Side-chain changes in a minibinder against a Bacilli lipoprotein

The target is a membrane lipoprotein lipid attachment site-containing protein from Bacilli.

Target sequence: MKKFIFPLFFVLLLVGCSQSERTLDDELQLELQHLNEEEVKMLLHRNGNFTKEEIEQYYAVLVFDYRVRNGNKFRKLAVQRDFDMDLLMDQVNLDYGRKYMNENGGGEIFRNGSFKRDWDRFIFYAKDFSAEQLQDIFETYKLNISWTDSEGHFKEQTIFAGQNFQDRRGE

Starting binder sequence: GYLEKLEKAADALMKKYNESYDAKFALGDLFRILKNEYARAIVADDDEAEERLEKLVLRVNKVMGQ

Predicted complex (target, then binder):
């Protein structure tokens, strides 16, 4: 019978897949980018102090995007952001406002504990910040992630988001 | 308490979302806070807060175009 030969081969494949389902399959983006056209329009409407060109040059958007591709394999998946936004915002020029917004911010957060994505876009007056200054600020930024795996074991992980930071204002 | 205040603030901002950029900015900032509060409720095993925050986050997400 084909039963014993075929199951042995599949058992080896299943063991491999089972191991990959015990850890998070995740991806983190933390980038400073140019404003898109809608963001420029919103700031022009709100801010009478600057031209379009100055808004495009002086403001930037910090893009945070954290995704777990295998979140449906776990229960009680929780992602807590521990970002010291005061450290950033205390250095932003108050005359032009501390501005950030969650234009398309989202979270595919499920009651059964499946978390797929947490993302935000934070617009702020970035003119006075070098990439090095922002790296220093963002090195304190971390995610605390906790979950219960498919075997019922509690797990936790800390990710230092600043390790992935890229300043793309020159691109 | 605090959760009721968050719910009332979110309800008010969702009603105004398409009326001004100020409402869009305020709801976006509140949504970030709501997502963190939801994660805290999960970690604390606070089933009532978890359920209420999940519903609220989903409603806000739908209004914002998710």
């Amino acid at each position: 019978m084909k039963k014993f030969i075929f199951p042995l081969f599949f058992v080896l494949l299943l063991v491999g897949c089972s191991q990959s389902e015990r850890t998070l399959d995740d991806e983190l983006q933390l980038e400073l980018q140019h404003l898109n056209e809608e963001e420029v329009k919103m700031l022009l409407h709100r801010n009478g102090n600057f031209t379009k060109e100055e808004i495009e040059q002086y403001y930037a958007v910090l893009v945070f995007d954290y995704r777990v591709r295998n979140g449906n394999k776990f229960r009680k998946l929780a992602v807590q952001r521990d970002f010291d936004m005061d450290l950033l915002m205390d250095q932003v020029n108050l005359d032009y406002g501390r501005k950030y917004m969650n234009e398309n911010g989202g979270g595919e957060i499920f009651r059964n504990g499946s978390f797929k994505r947490d993302w935000d876009r934070f617009i702020f007056y970035a003119k006075d910040f070098s990439a090095e200054q922002l790296q220093d600020i963002f090195e304190t930024y971390k995610l605390n992630i906790s979950w219960t795996d498919s075997e019922g074991h509690f797990k936790e992980q800390t990710i230092f988001a600043g390790q992935n930071f890229q300043d793309r204002r020159g691109e | 308490g605090y959760l009721e205040k968050l719910e009332k603030a979110a309800d008010a901002l969702m009603k105004k979302y398409n009326e001004s950029y100020d409402a869009k900015f305020a709801l976006g900032d509140l949504f970030r806070i709501l997502k963190n509060e939801y994660a805290r409720a999960i970690v604390a095993d606070d089933d009532e807060a978890e359920e209420r925050l999940e519903k609220l986050v989903l409603r806000v997400n739908k209004v914002m175009g998710q």

All structures and binding effects described here are computed, and none is measured experimentally.

Design 1. K5E/G28N changes the starting binder at Lys5, which has no steady target contact in helix 1, and Gly28 in helix 2, whose backbone hydrogen-bonds to target Asn102. The pair is computed to be favorable and becomes the template. Asn28 keeps that bond, adds hydrogen bonds to the backbone of target Asn102 and Glu103, and packs against Asn102 and Asn104. Binder Lys24 also gains a salt bridge to Glu103. A small amide plausibly suits this exposed target strand, although its effect is not separated from that of Glu5, which stays clear of the target.

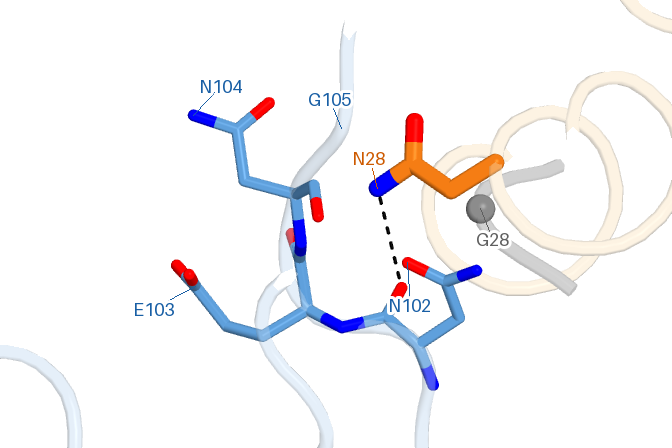
G28N beside target Asn102 to Gly105, with the old side chain gray, the new one orange and target residues blue. These views use one predicted model apiece and draw its polar contacts as dashes; a bond that most other predictions lack is treated as absent in the text.

Design 2. V57I enlarges a helix 3 residue that makes no steady contact with the target. The predicted effect is strongly negative. Ile57 reaches target Ile109, but binder Lys24 loses its salt bridge and binder Met64 no longer packs on target Gly105. In this template, the new contact may come at the expense of the fit elsewhere.

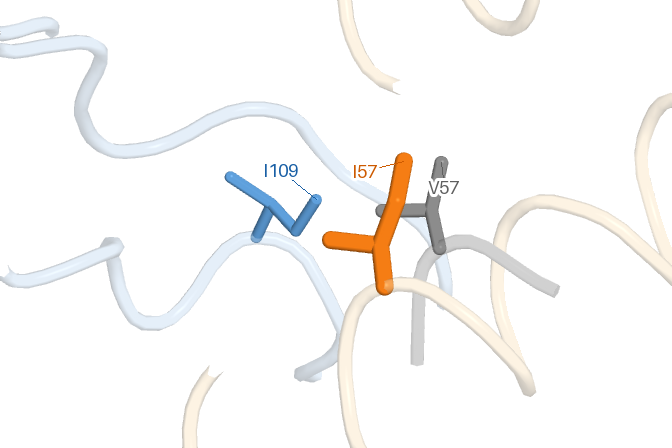
V57I with target Ile109.

Design 3. N28E/L58K replaces the binder asparagine bonded to the target strand and a helix 3 leucine that grazes target Ile109. The result is a much poorer predicted binder, with no reliable pose. Glutamate lacks the amide's hydrogen-bond donor and would bring negative charge near target Glu103, but Lys58 could also contribute.

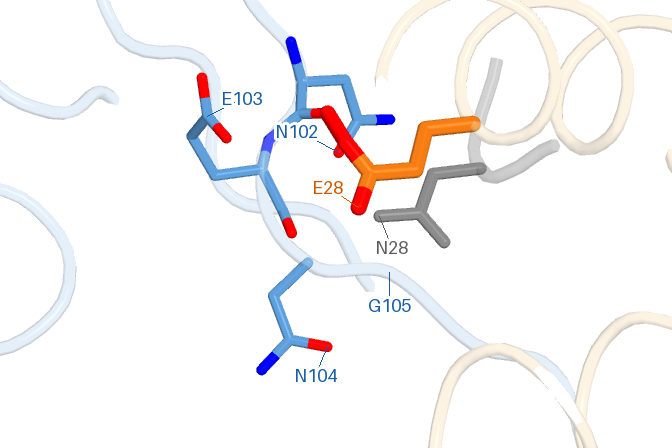
N28E with target Asn102 to Gly105.

Design 4. N28E/V43D makes the same change at Asn28 and also replaces binder Val43, which lightly touches target Ala78, Gln80 and Ser146 from helix 2. This combination is computed to be highly unfavorable, and the binder again cannot be placed with confidence. The recurrence casts suspicion on Glu28, though it is never tested alone.

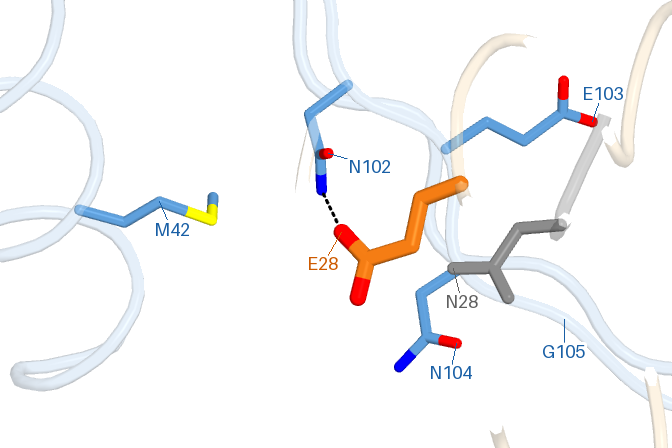
N28E with target Met42 and Asn102 to Gly105.

Design 5. F25L/R40V alters helix 2, where Phe25 packs against target Met42, Met101 and Glu103, and Arg40 brushes target Gln80. The predicted effect is large and negative. Leu25 only skims target Asn102, while Val40 remains marginal at Gln80. Binder Asn28, Lys35 and Asn36 all lose hydrogen bonds, which suggests that the aromatic ring helps seat the whole helix, although the changes are not separated.

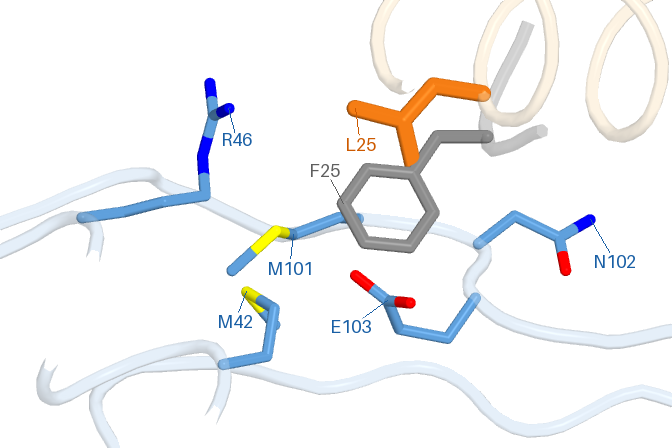
F25L with target Met42, Arg46 and Met101 to Glu103.

Design 6. Y21M/R32A replaces Tyr21, which rests on target Met42, and Arg32, which lies against target Arg81 and Phe122, both in binder helix 2. The design is a far poorer predicted binder. Met21 still packs on Met42, but Ala32 hardly reaches target Arg81 and Asp120. Losing the long arginine side chain is the more evident cost, though the tyrosine may matter too.

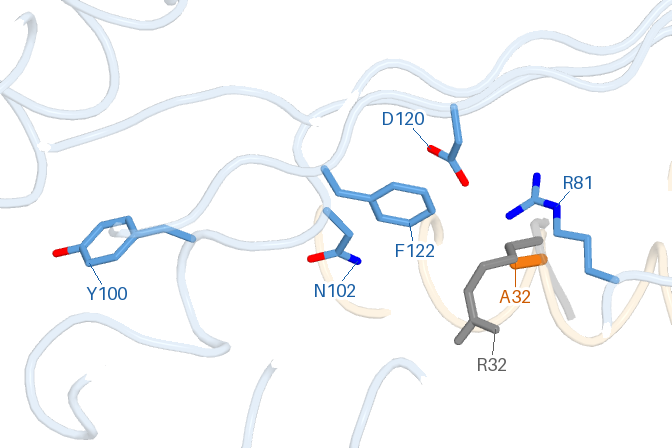
R32A with target Arg81, Tyr100, Asn102, Asp120 and Phe122.

Design 7. I42E/L58F changes binder Ile42, packed against target Lys76 and Ala78 from helix 2, and Leu58, at the fringe of target Ile109. The pair is computed to be very unfavorable and yields no dependable pose. A carboxylate may be ill suited to the nonpolar contact with Ala78, even with a lysine nearby, or Phe58 may disturb the binder's own packing.

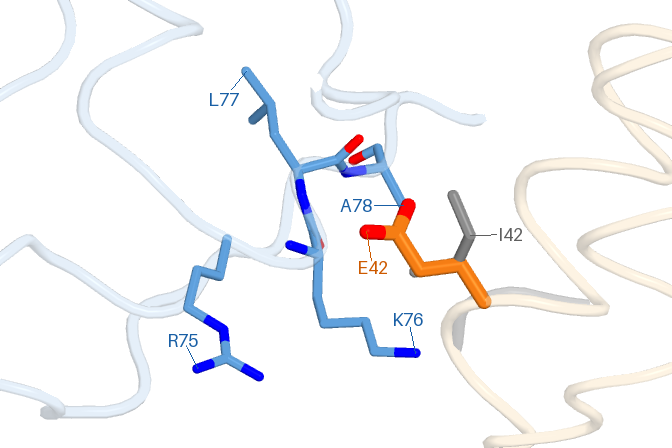
I42E laid onto the template's pose, with target Arg75 to Ala78.

Design 8. N61Q lengthens a helix 3 side chain that hydrogen-bonds to the backbone of target Gly107. Its predicted effect is negative. Gln61 loses the bond and only brushes target Gly107, Glu108 and Ile109, and the salt bridge from binder Lys24 disappears. The longer amide appears to be less well placed in this template.

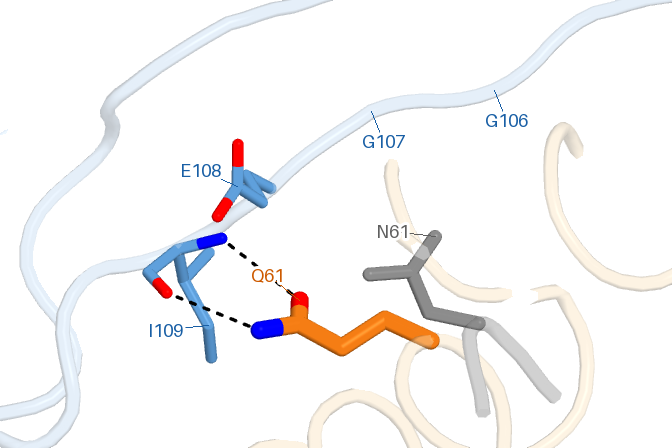
N61Q with target Gly106 to Ile109.

Design 9. Y21I/K24R changes binder Tyr21, on target Met42, and Lys24, the helix 2 partner of target Glu103. This gives a poorer predicted binder. Ile21 maintains the Met42 contact, whereas Arg24 finds no steady partner. Keeping the positive charge does not preserve the salt bridge here, and its loss may account for part of the decline.

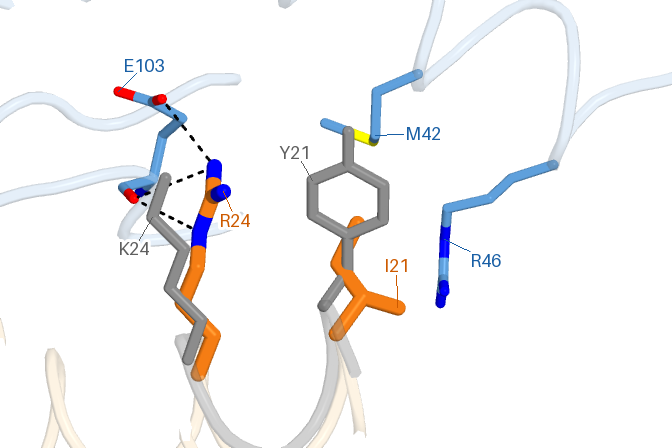
Y21I/K24R with target Met42, Arg46 and Glu103.

Design 10. K35H replaces a helix 2 lysine that forms salt bridges with target Asp118 and Asp120 and hydrogen-bonds to the backbone of Gly106 and Trp119, despite the like charge of nearby target Arg81. The change is computed to be strongly unfavorable. His35 hydrogen-bonds to Asp118 and packs on target Ile109 and Phe115, but the pose shifts, and binder Tyr21, Asp22 and Lys24 lose contacts. Shorter and mostly uncharged, histidine probably cannot anchor the helix at this acidic site.

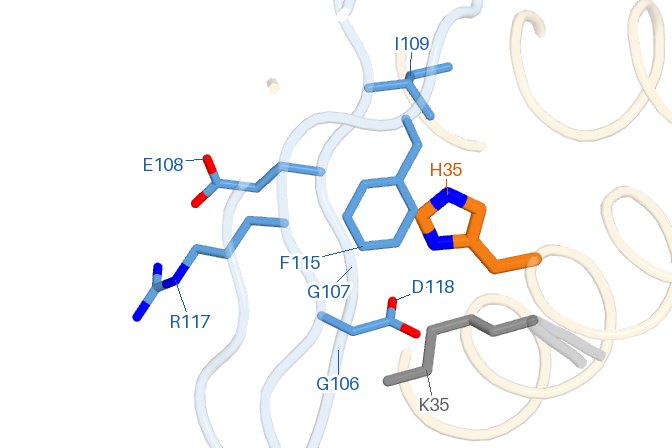
K35H with target Gly106 to Ile109, Phe115, Arg117 and Asp118.

Design 11. D22S/I42W alters both ends of the binder's helix 2 contact surface: Asp22 pairs with target Arg46, and Ile42 packs on target Lys76 and Ala78. The predicted effect is sharply negative, and no trustworthy pose emerges. Serine cannot form the salt bridge, and tryptophan may be too large for the isoleucine's place. Either could be responsible.

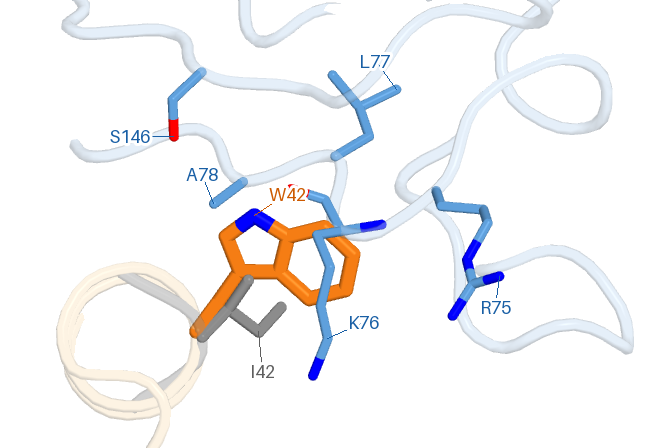
I42W laid onto the template's pose, with target Arg75 to Ala78 and Ser146.

Design 12. M64K changes a methionine near the end of binder helix 3 that packs against target Gly105. The design is a better predicted binder and becomes the template. Lys64 hydrogen-bonds to target Asn104 and the Gly105 backbone, and binder Lys35 gains packing against target Gly106. Because glycine leaves the backbone exposed, a long side chain with a donor at its tip probably suits this spot better than a nonpolar one.

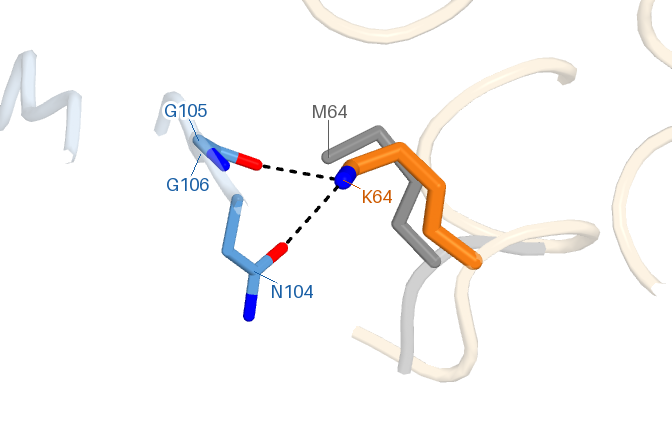
M64K with target Asn104, Gly105 and Gly106.

Design 13. Y21F/N28K removes the hydroxyl of binder Tyr21, now packed on target Met42 and Arg46, and replaces Asn28, bonded to target Asn102 and Glu103. Together the changes are computed to be highly unfavorable. Phe21 packs on target Met42 and His45, while Lys28 retains only packing against Asn104. Binder Lys24 loses its bonds to Glu103, and binder Asp29 its hydrogen bond to target Tyr100. Disruption of the polar network around position 28 is a likely cause.

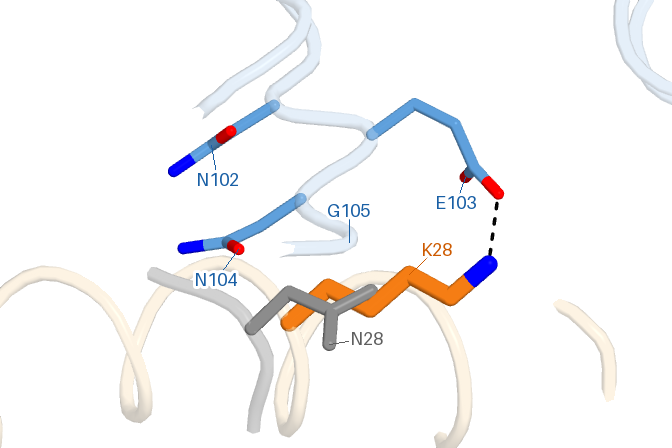
N28K with target Asn102 to Gly105.

Design 14. N61Q is tried in the template carrying Lys64, where Asn61 still hydrogen-bonds to the backbone of target Gly107. The result is a poorer predicted binder. This time Gln61 keeps the bond and also packs on Gly107, so the contacts do not explain the decline.

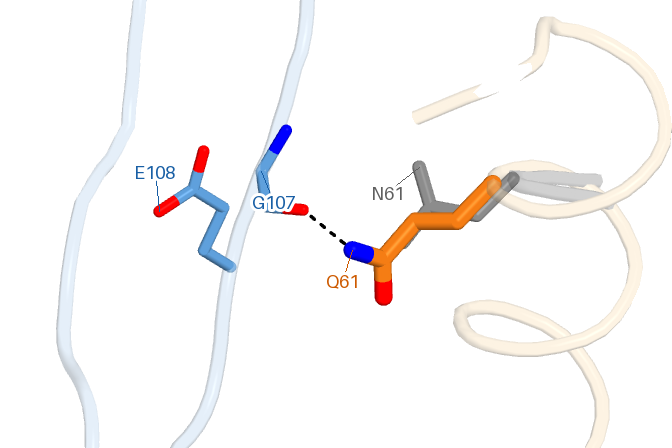
N61Q with target Gly107 and Glu108.

Design 15. D22W/N28T replaces the binder's salt-bridge partner for target Arg46 and the asparagine on the target strand. The predicted effect is strongly negative. Trp22 makes no steady contact, and Thr28 packs on target Asn102 without hydrogen bonding. Binder Lys24 parts from target Glu103, and binder Phe25 loses target Met42 while gaining Tyr100. The missing charge and the missing amide could each loosen this end of the helix.

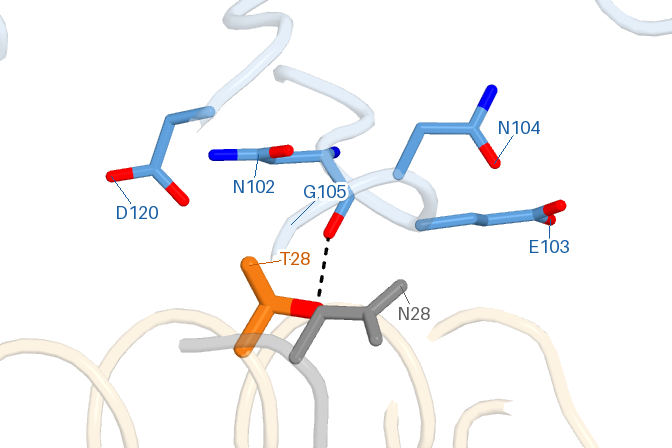
N28T with target Asn102 to Gly105 and Asp120.

Design 16. N28K/K64L changes binder Asn28 and Lys64, which hydrogen-bond along the target strand from Asn102 to Gly105. This design is a much poorer predicted binder. Lys28 forms a salt bridge and a backbone hydrogen bond with target Glu103, but binder Lys24 loses its own bonds to that residue, and Leu64 only grazes Asn104 and Gly105. The new ion pair seems merely to replace an existing one, while the hydrogen bonds to Asn102 and those from position 64 are lost.

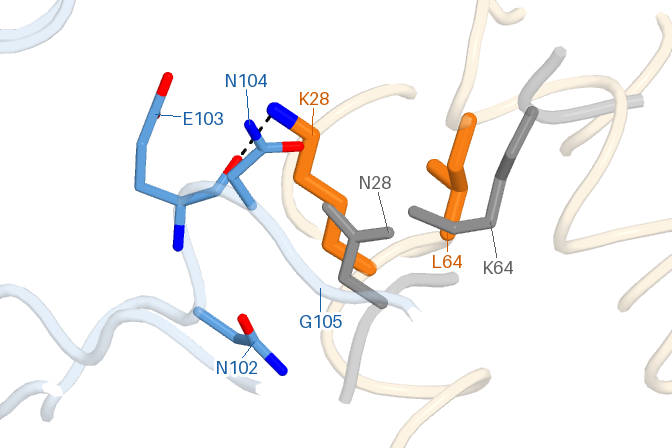
N28K/K64L with target Asn102 to Gly105.

Design 17. V57I is applied to the template carrying Lys64, in which Val57 still has no steady target contact. The predicted effect is essentially neutral, and the template is retained. Ile57 only brushes target Gly107. The contrast with design 2 suggests that the cost of this extra methyl group depends on the surrounding sequence.

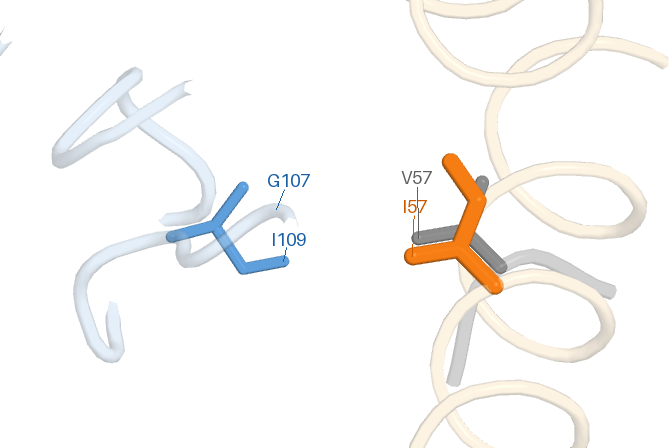
V57I with target Gly107 and Ile109.

Design 18. V57I/N61Q changes Val57, which has no steady target contact, together with Asn61, one helical turn away and bonded to the backbone of target Gly107. The combination is computed to be favorable and is carried forward. Ile57 makes no steady contact, and Gln61 keeps the hydrogen bond. Binder Glu54 gains packing against target Arg111, while binder Lys35 loses its packing on Gly106. Neither change helps alone, so the pair may act by subtly repositioning helix 3, though the contacts do not establish this.

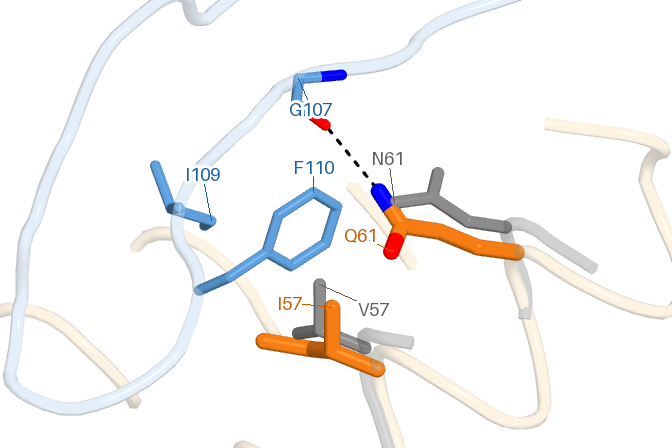
V57I/N61Q with target Gly107, Ile109 and Phe110.

Design 18 is the best overall. It carries K5E/G28N/V57I/N61Q/M64K and is a far better predicted binder than the starting sequence, with a confidently modelled interface.

Final binder sequence: GYLEELEKAADALMKKYNESYDAKFALNDLFRILKNEYARAIVADDDEAEERLEKLILRVQKVKGQ

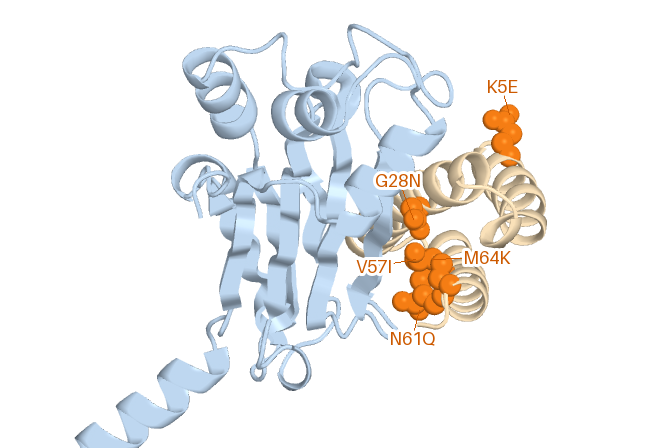
The final complex, with the target pale blue, the binder pale orange and side chains that differ from the start as orange spheres.

Against this target, the predictions favor an interface carried by binder helix 2. Lysine at 35 serves target Asp118 and Asp120, and asparagine at 28 bonds to the backbone of target Asn102 and Glu103. Around them, the favored designs keep aromatic residues at 21 and 25 against target Met42, arginine at 32 against Arg81 and Phe122, and a medium-sized nonpolar residue at 42 against Lys76 and Ala78. Binder Asp22 and Lys24 complement target Arg46 and Glu103. Much of this evidence comes from paired changes, so individual contributions remain uncertain.

On helix 3, the predictions favor hydrogen-bond donors facing the target's glycine-rich strand: lysine at 64 and an amide at 61, with glutamine preferred only alongside Ile57. They disfavor histidine at 35 and, within the pairs tested, glutamate, lysine or threonine at 28, smaller side chains at 25 and 32, acidic or very bulky ones at 42, and removal of the charge at 22 or 64. A new contact is not expected to improve binding if it displaces the established polar network.